# Nanobody swaps against thioredoxin domain-containing protein 17

The target is thioredoxin domain-containing protein 17 from Oppiidae.

Target sequence: MKEIIVNNDFQTLLQTIEDISKDKSKSILVLLTGSKDPNGQSWCPDCVRAEPVIHDVLSDKSDDTVLVTTYIDRDPWKKADNSFRTHSQLRAKCVPTLINWQTSNRLEEGQLLDKQLLEMLLEE

Starting nanobody, numbered sequentially rather than by an antibody scheme: QVQLAESGGGLVQPGGSLRLSCSASGGSFVPNVMGWYRQAPGKQRELVASINVFRSDLTNYADSVKGRFTISRDNVEKRVYLEMNNLKPEDTAVYYCNARRRDVEYWGQGTQVTVSS

Predicted starting complex, target first:
């Protein structure tokens, strides 16, 4: 699979998704995950636990599968009017959240530790 | 194989509340819909509420329970809950947890809910 990283930038995320969507052969997954400090430490323990499971499941997928990994900063995330929370298709309630963009199906928090749910997200 | 276990049933007075819980264990089956059905003596089993595992905003309720019952799930514990408020005598039934994916379906053993003064 192909991974694209967006660092706490809502407008860049939307533009990235739009650009990938021009190629109808691509499957788009959007990961909303806690950002890391300069030492590589995430503020989100659940995101740390989910990261290896997500990458293990996706690592054997073709490059027609695009993972857009979106790092979210903690302090802006605390606000109820944060754009990741209020956007009609993102509608993020928590991190980590993995969205299948074409189906609108998603997995949240502890669901992302379940490899079978991850495989089903890709099929459904 | 997958086993569904219900808890939280019992005897309650009219206007009271109960919270049912359902957990799944064993096997490798992963449902995409979970829910609650109920069956009163001499009646057919009827849907009470259901929830989509991938879309928690995608819920369905029987008309008789709308506004009184709420289905939810716990993403960490793989549990489904039914919050039952303002209970009425006509809510008296055995409540069954259900988990399904396409044409594969599992049922719990049921938990009795009795609404009586």
């Amino acid at each position: 699979m192909k991974e694209i990283i967006v660092n706490n930038d809502f407008q860049t995320l939307l533009q990235t998704i739009e650009d990938i969507s021009k190629d109808k052969s691509k499957s788009i997954l959007v990961l909303l995950t806690g950002s890391k400090d300069p030492n590589g430490q995430s503020w989100c323990p659940d995101c740390v636990r989910a990261e290896p499971v997500i990458h293990d499941v996706l690592s054997d997928k073709s490059d027609d599968t695009v993972l857009v990994t979106t790092y979210i900063d903690r302090d802006p995330w605390k606000k109820a009017d944060n754009s990741f929370r209020t956007h009609s298709q993102l509608r993020a309630k928590c991190v980590p959240t993995l969205i299948n963009w074409q189906t609108s199906n998603r997995l949240e928090e502890g669901q992302l530790l379940d490899k079978q749910l991850l495989e089903m997200l890709l099929e459904e | 194989q997958v086993q569904l276990a219900e808890s939280g049933g019992g005897l309650v007075q009219p206007g009271g509340s109960l919270r049912l819980s359902c957990s799944a264990s064993g096997g490798s089956f992963v449902p995409n819909v979970m829910g609650w059905y109920r069956q009163a003596p001499g009646k057919q089993r009827e849907l009470v509420a259901s929830i989509n595992v991938f879309r928690s905003d995608l819920t369905n309720y029987a008309d008789s329970v709308k506004g009184r019952f709420t289905i939810s799930r716990d993403n960490v514990e793989k549990r489904v809950y039914l919050e039952m408020n303002n209970l009425k005598p006509e809510d008296t039934a055995v409540y069954y947890c259900n988990a399904r994916r396409r044409d594969v379906e599992y049922w719990g053993q049921g938990t009795q809910v009795t609404v009586s003064s």

All structures here are computed rather than measured, so every effect on binding is a prediction.

## Step 1: Ser56Tyr

Ser56, in the binder's CDR2 loop, only grazes target Lys93. What happens with tyrosine in its place?

Prediction: The swap is predicted to destabilize the complex, so the starting design remains the incumbent, the best so far. The variant has no reliable modelled position on the target. A large aromatic ring may be too bulky here.

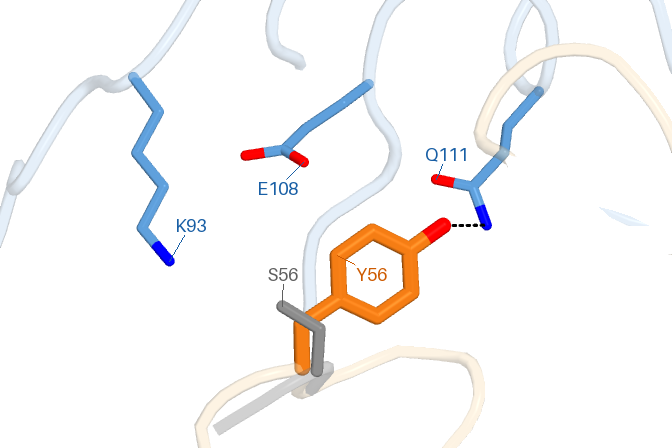
Ser56Tyr with target Lys93, Glu108 and Gln111, showing the old side chain in gray, the new one in orange and target residues in blue. Dashes in these pictures mark polar contacts in a single prediction; some don't hold up in repeat predictions, and the text doesn't count them.

## Step 2: Phe54Leu

CDR2's Phe54 rests against target Asn105, Leu107, Leu117, Met120 and Leu121, and its backbone hydrogen-bonds to that of target Arg106. How does leucine compare?

Prediction: This variant is expected to be a stronger binder and becomes the incumbent. Leu54 keeps the backbone bond and the contacts with Asn105, Leu107 and Met120, trading Leu117 and Leu121 for target Glu124. Binder Asn32 also settles against Met120. A smaller, still hydrophobic side chain may fit this largely nonpolar patch more easily.

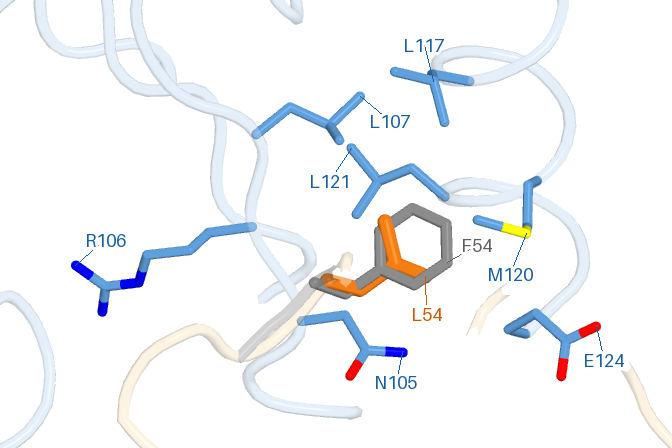
Phe54Leu with target Asn105, Arg106, Leu107, Leu117, Met120, Leu121 and Glu124.

## Step 3: Asn32Ser

Asn32, in CDR1, now lies against target Met120. What if it becomes serine, shorter but still polar?

Prediction: Expected binding is about the same, and the incumbent stays. Ser32 only brushes target Met120 and Glu124, while binder Asn75 gains a hydrogen bond to target Gln111. Either the asparagine's packing matters little or the new bond offsets its loss.

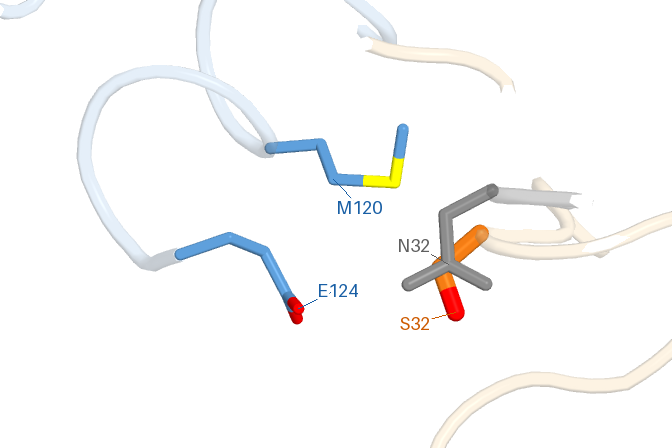
Asn32Ser with target Met120 and Glu124.

## Step 4: Leu54Lys

Binder Leu54 touches target Asn105, Leu107, Met120 and Glu124 and pairs backbones with Arg106. What does positively charged lysine do here?

Prediction: A far weaker binder is expected, and leucine stays. No dependable bound arrangement emerges. Burying a charge beside Leu107 and Met120 probably costs more than any attraction to Glu124 repays.

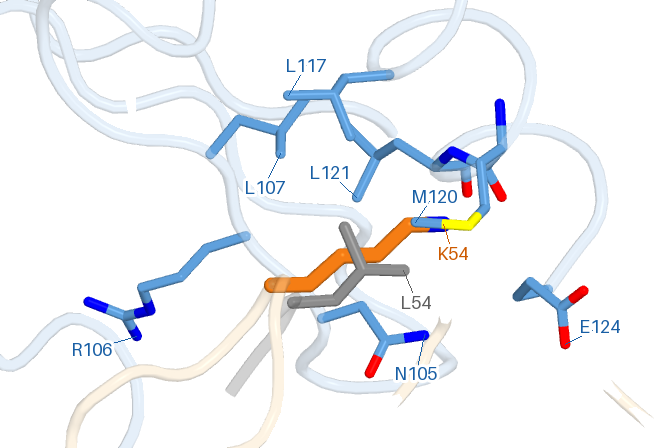
Leu54Lys laid onto the earlier design's pose, with target residues including Asn105, Leu107, Met120 and Glu124.

## Step 5: Leu54His

How does histidine, with its polar ring, fare in place of the same binder leucine against target Leu107 and Met120?

Prediction: Histidine is predicted to destabilize the complex greatly and is dropped. The binder's placement is again uncertain. Since phenylalanine and leucine both outperform lysine and histidine, the site appears to need a nonpolar side chain.

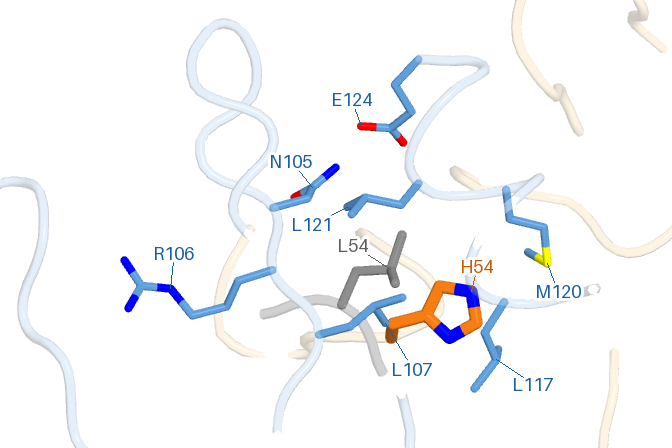
Leu54His with target residues including Leu107, Leu117, Met120 and Leu121.

## Step 6: Arg101Lys

Arg101, in CDR3, lies along target Met120 and forms salt bridges with target Glu123 and Glu124. What follows from a swap to lysine?

Prediction: The variant is expected to be a weaker binder, so arginine remains. Lys101 hardly reaches Met120 and Glu123. Binder Asn32 also loses its packing against Met120, and binder Arg102 its salt bridge with Glu124. Charge alone seems insufficient: arginine's longer reach and broad guanidinium group probably let it span the neighboring glutamates.

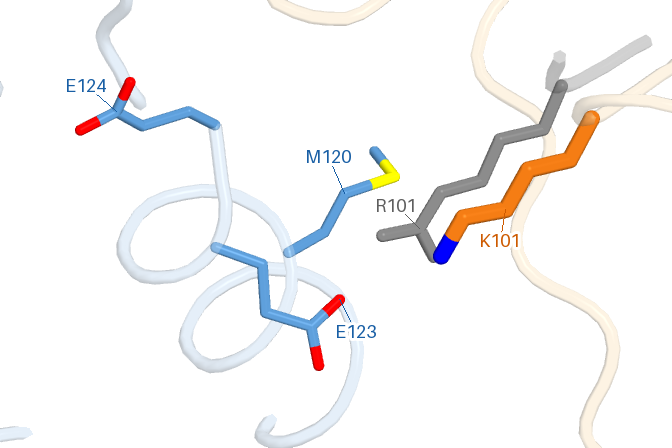
Arg101Lys with target Met120, Glu123 and Glu124.

## Step 7: Arg101Val

Binder Arg101 meets both nonpolar Met120 and acidic Glu123 and Glu124 on the target. What about short, hydrophobic valine?

Prediction: Valine is predicted to destabilize the complex severely, and the incumbent holds. Its contacts cannot be read with confidence, but valine cannot form salt bridges and is probably too short to compensate through packing.

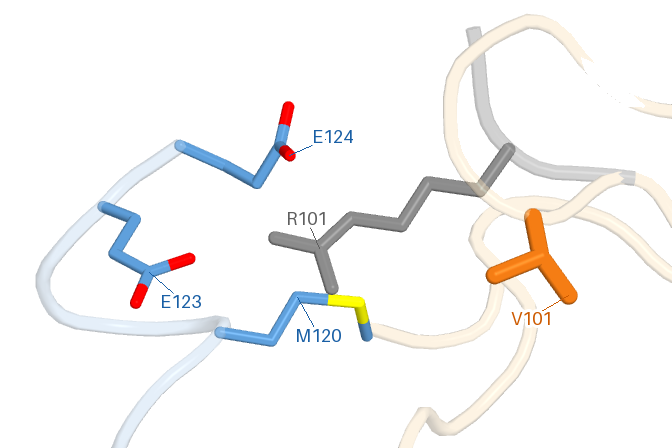
Arg101Val laid onto the earlier design's pose, with target Met120, Glu123 and Glu124.

## Step 8: Arg102Leu

Next along CDR3, Arg102 forms a salt bridge with target Glu124. How does the design respond to leucine?

Prediction: It is expected to be a much weaker binder, and the swap is discarded. The model finds no convincing way to seat it. Removing a positive charge beside the target's acidic end is the likely cause.

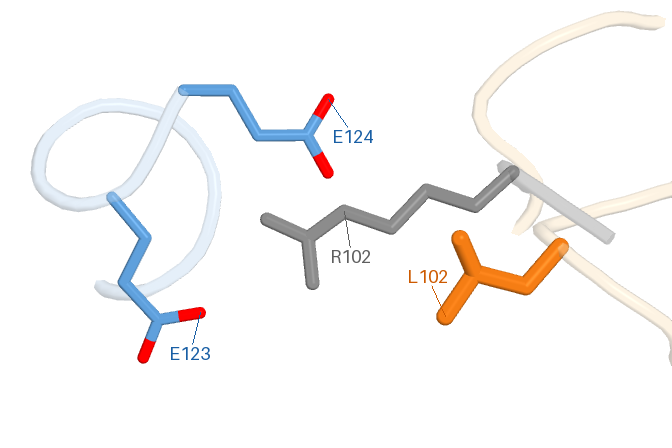
Arg102Leu with target Glu123 and Glu124.

## Step 9: Val30Pro

CDR1's Val30 sits against Gln116, Leu117 and Met120 on a target helix. What does proline, which constrains the backbone, do here?

Prediction: The computed stability is essentially unchanged, and valine stays. Pro30 touches the same residues, suggesting that either compact, nonpolar side chain can cover this surface.

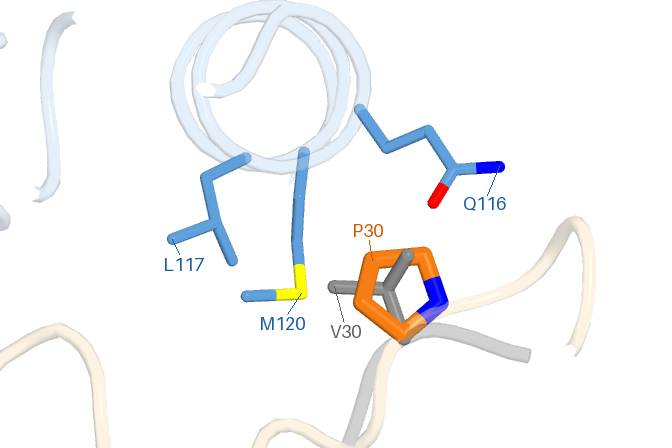
Val30Pro with target Gln116, Leu117 and Met120.

## Step 10: Arg102Lys

What if binder Arg102, salt-bridged to target Glu124, becomes lysine?

Prediction: Neither a stronger nor a weaker binder is expected, so arginine is retained. Lys102 makes only glancing contact with Glu124. Taken with the leucine result, this suggests that a positive charge matters more here than a precise salt bridge.

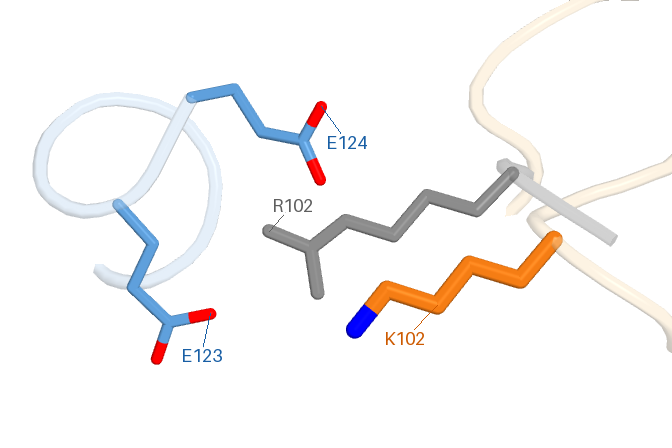
Arg102Lys with target Glu123 and Glu124.

## Step 11: Val53Ile

In the incumbent, CDR2's Val53 leans on target Met120. What comes of isoleucine, larger by one carbon?

Prediction: The swap is predicted to stabilize the complex and joins Phe54Leu in the new incumbent. In place of the Met120 contact, the Ile53 backbone hydrogen-bonds to target Gln111, as valine's did in the starting design. The added bulk may help position the loop, though the contacts do not show how.

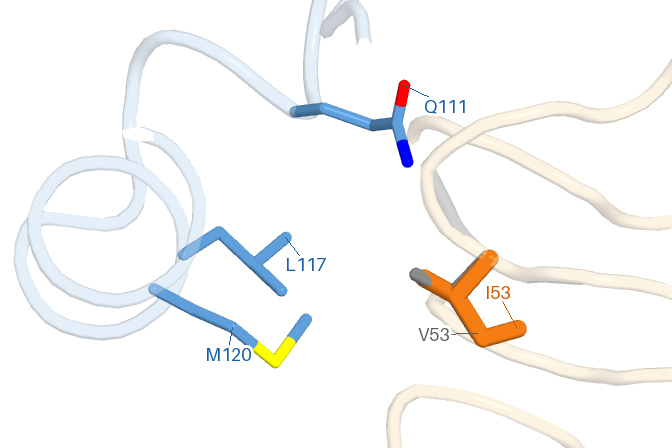
Val53Ile with target Gln111, Leu117 and Met120.

## Step 12: Asn52Glu

Asn52, in CDR2, has no lasting contact with the target. What is the effect of negatively charged glutamate?

Prediction: Modelled binding stays about level, and the swap is not kept. Glu52 has no steady partner on the target either, which probably explains why its charge is tolerated.

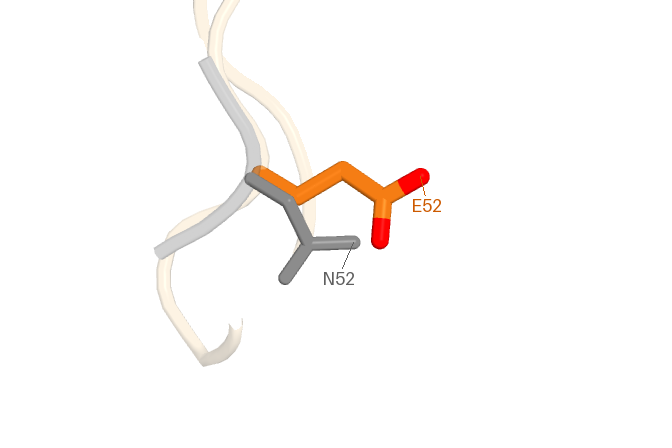
Asn52Glu, with no target residue close enough to draw.

## Step 13: Val33Ile

CDR1's Val33 also lacks a steady target contact. How does the larger isoleucine fare?

Prediction: The complex is predicted to be about as stable as before, and valine remains. Ile33 still does not engage the target, so the extra carbon presumably adds nothing to the interface.

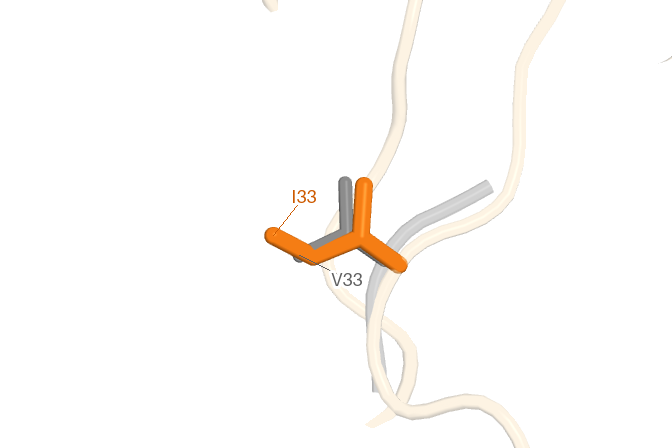
Val33Ile, with no target residue close enough to draw.

## Step 14: Asn32Asp

Binder Asn32 rests against target Met120. What happens with aspartate, similar in shape but negatively charged?

Prediction: This is expected to be a far weaker binder, and asparagine stays. Asp32 scarcely meets Met120, but serine loosened that contact without penalty. Charge is therefore the likelier cause, perhaps through repulsion from nearby target Glu124.

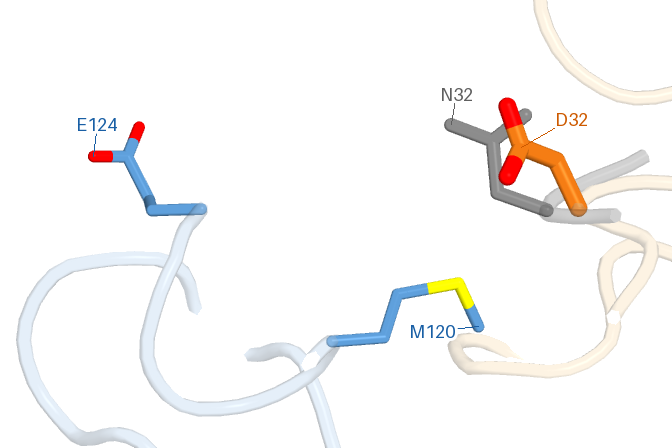
Asn32Asp with target Met120 and Glu124.

## Step 15: Ile53Ser

Binder Ile53 hydrogen-bonds to target Gln111 through its backbone. What if it becomes small, polar serine?

Prediction: Serine is predicted to destabilize the complex sharply, so isoleucine is kept. The backbone bond survives, but binder Asp57 loses its salt bridge with target Arg91. Binder Arg55 also leaves target Ser104 and the like-charged Arg91. These changes suggest that hydrophobic bulk at position 53 supports the arrangement of CDR2.

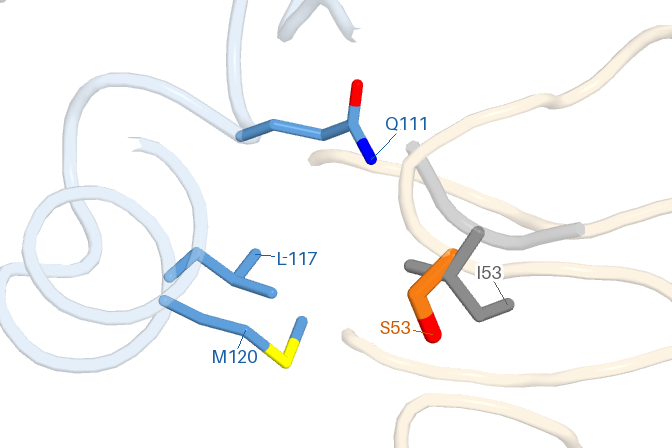
Ile53Ser with target Gln111, Leu117 and Met120.

## Step 16: Ser56Gly

In the incumbent's CDR2, Ser56 just skims target Glu108. What does glycine, with no side chain, do?

Prediction: A much stronger binder is expected, and it becomes the incumbent. Gly56 forms a backbone-to-backbone hydrogen bond with Arg106, on a target strand. Binder Ile53 now reaches target Leu117, binder Leu54 reaches target Leu121, and binder Arg55 exchanges packing against target Ser104 for a hydrogen bond to its backbone. Arg55 also no longer sits near the positive charge of target Arg91, while binder Asn32 gives up its packing against target Met120.

Glycine's small size and wide range of backbone angles probably let the loop lie closer along the strand, which would also account for tyrosine's result here.

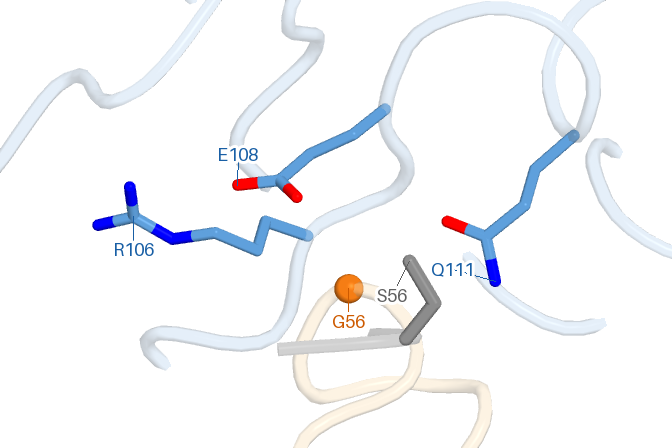
Ser56Gly, the old binder laid onto the new pose, with target Arg106, Glu108 and Gln111.

## Step 17: Val33Ile

With Gly56 in place, binder Val33 still makes no sustained target contact. How does isoleucine do in this setting?

Prediction: No appreciable change in stability is predicted, and the incumbent stands. Ile33 again finds no steady partner, suggesting that this position remains outside the interface.

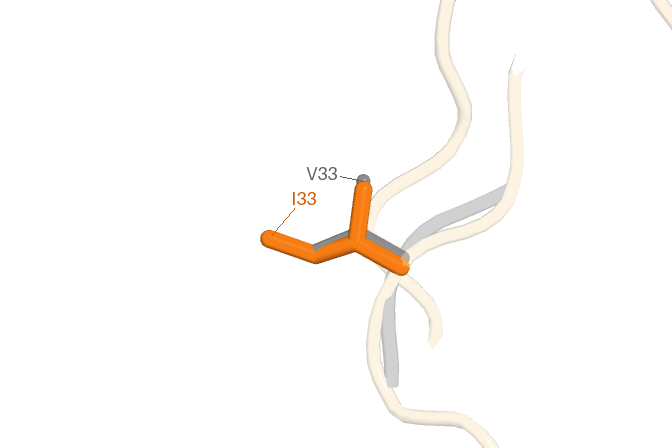
Val33Ile, with no target residue near enough to show.

## Val53Ile, Phe54Leu and Ser56Gly together

The best design overall carries these three CDR2 swaps and is expected to be a far stronger binder than the start, with a confidently modelled interface.

Final sequence: QVQLAESGGGLVQPGGSLRLSCSASGGSFVPNVMGWYRQAPGKQRELVASINILRGDLTNYADSVKGRFTISRDNVEKRVYLEMNNLKPEDTAVYYCNARRRDVEYWGQGTQVTVSS

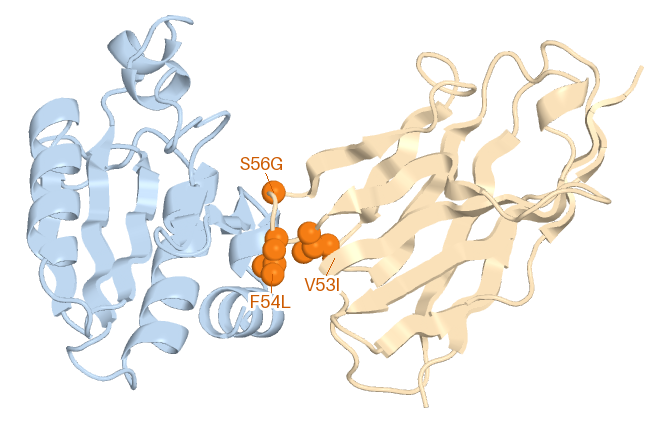
The whole final complex, with the target in pale blue, the binder in pale orange and side chains that differ from the start as orange spheres.

## What does this target want from a binder?

The predictions favor a CDR2 that pairs its backbone with target Arg106 through binder positions 54 and 56. Glycine does best at 56. Position 54 needs a hydrophobic side chain, with leucine preferred over phenylalanine, against target Leu107, Met120 and Leu121. At 53, isoleucine is favored, touching target Leu117 while its backbone bonds to target Gln111.

In CDR3, they favor positive charge facing target Glu123 and Glu124: arginine specifically at 101, and arginine or lysine at 102. In CDR1, compact valine or proline at 30 covers the target helix. The final model also links binder Arg55 to target Ser104, binder Asp57 to target Gln111, and framework Asn75 and Lys78 to target Asp114, though no swap tests those positions.

The predictions argue against lysine or histidine at binder position 54, serine at 53, a bulky ring at 56, a negative charge at 32, and nonpolar replacements at 101 or 102. The swaps tried at 33 and 52, which lack steady target contacts, make little predicted difference.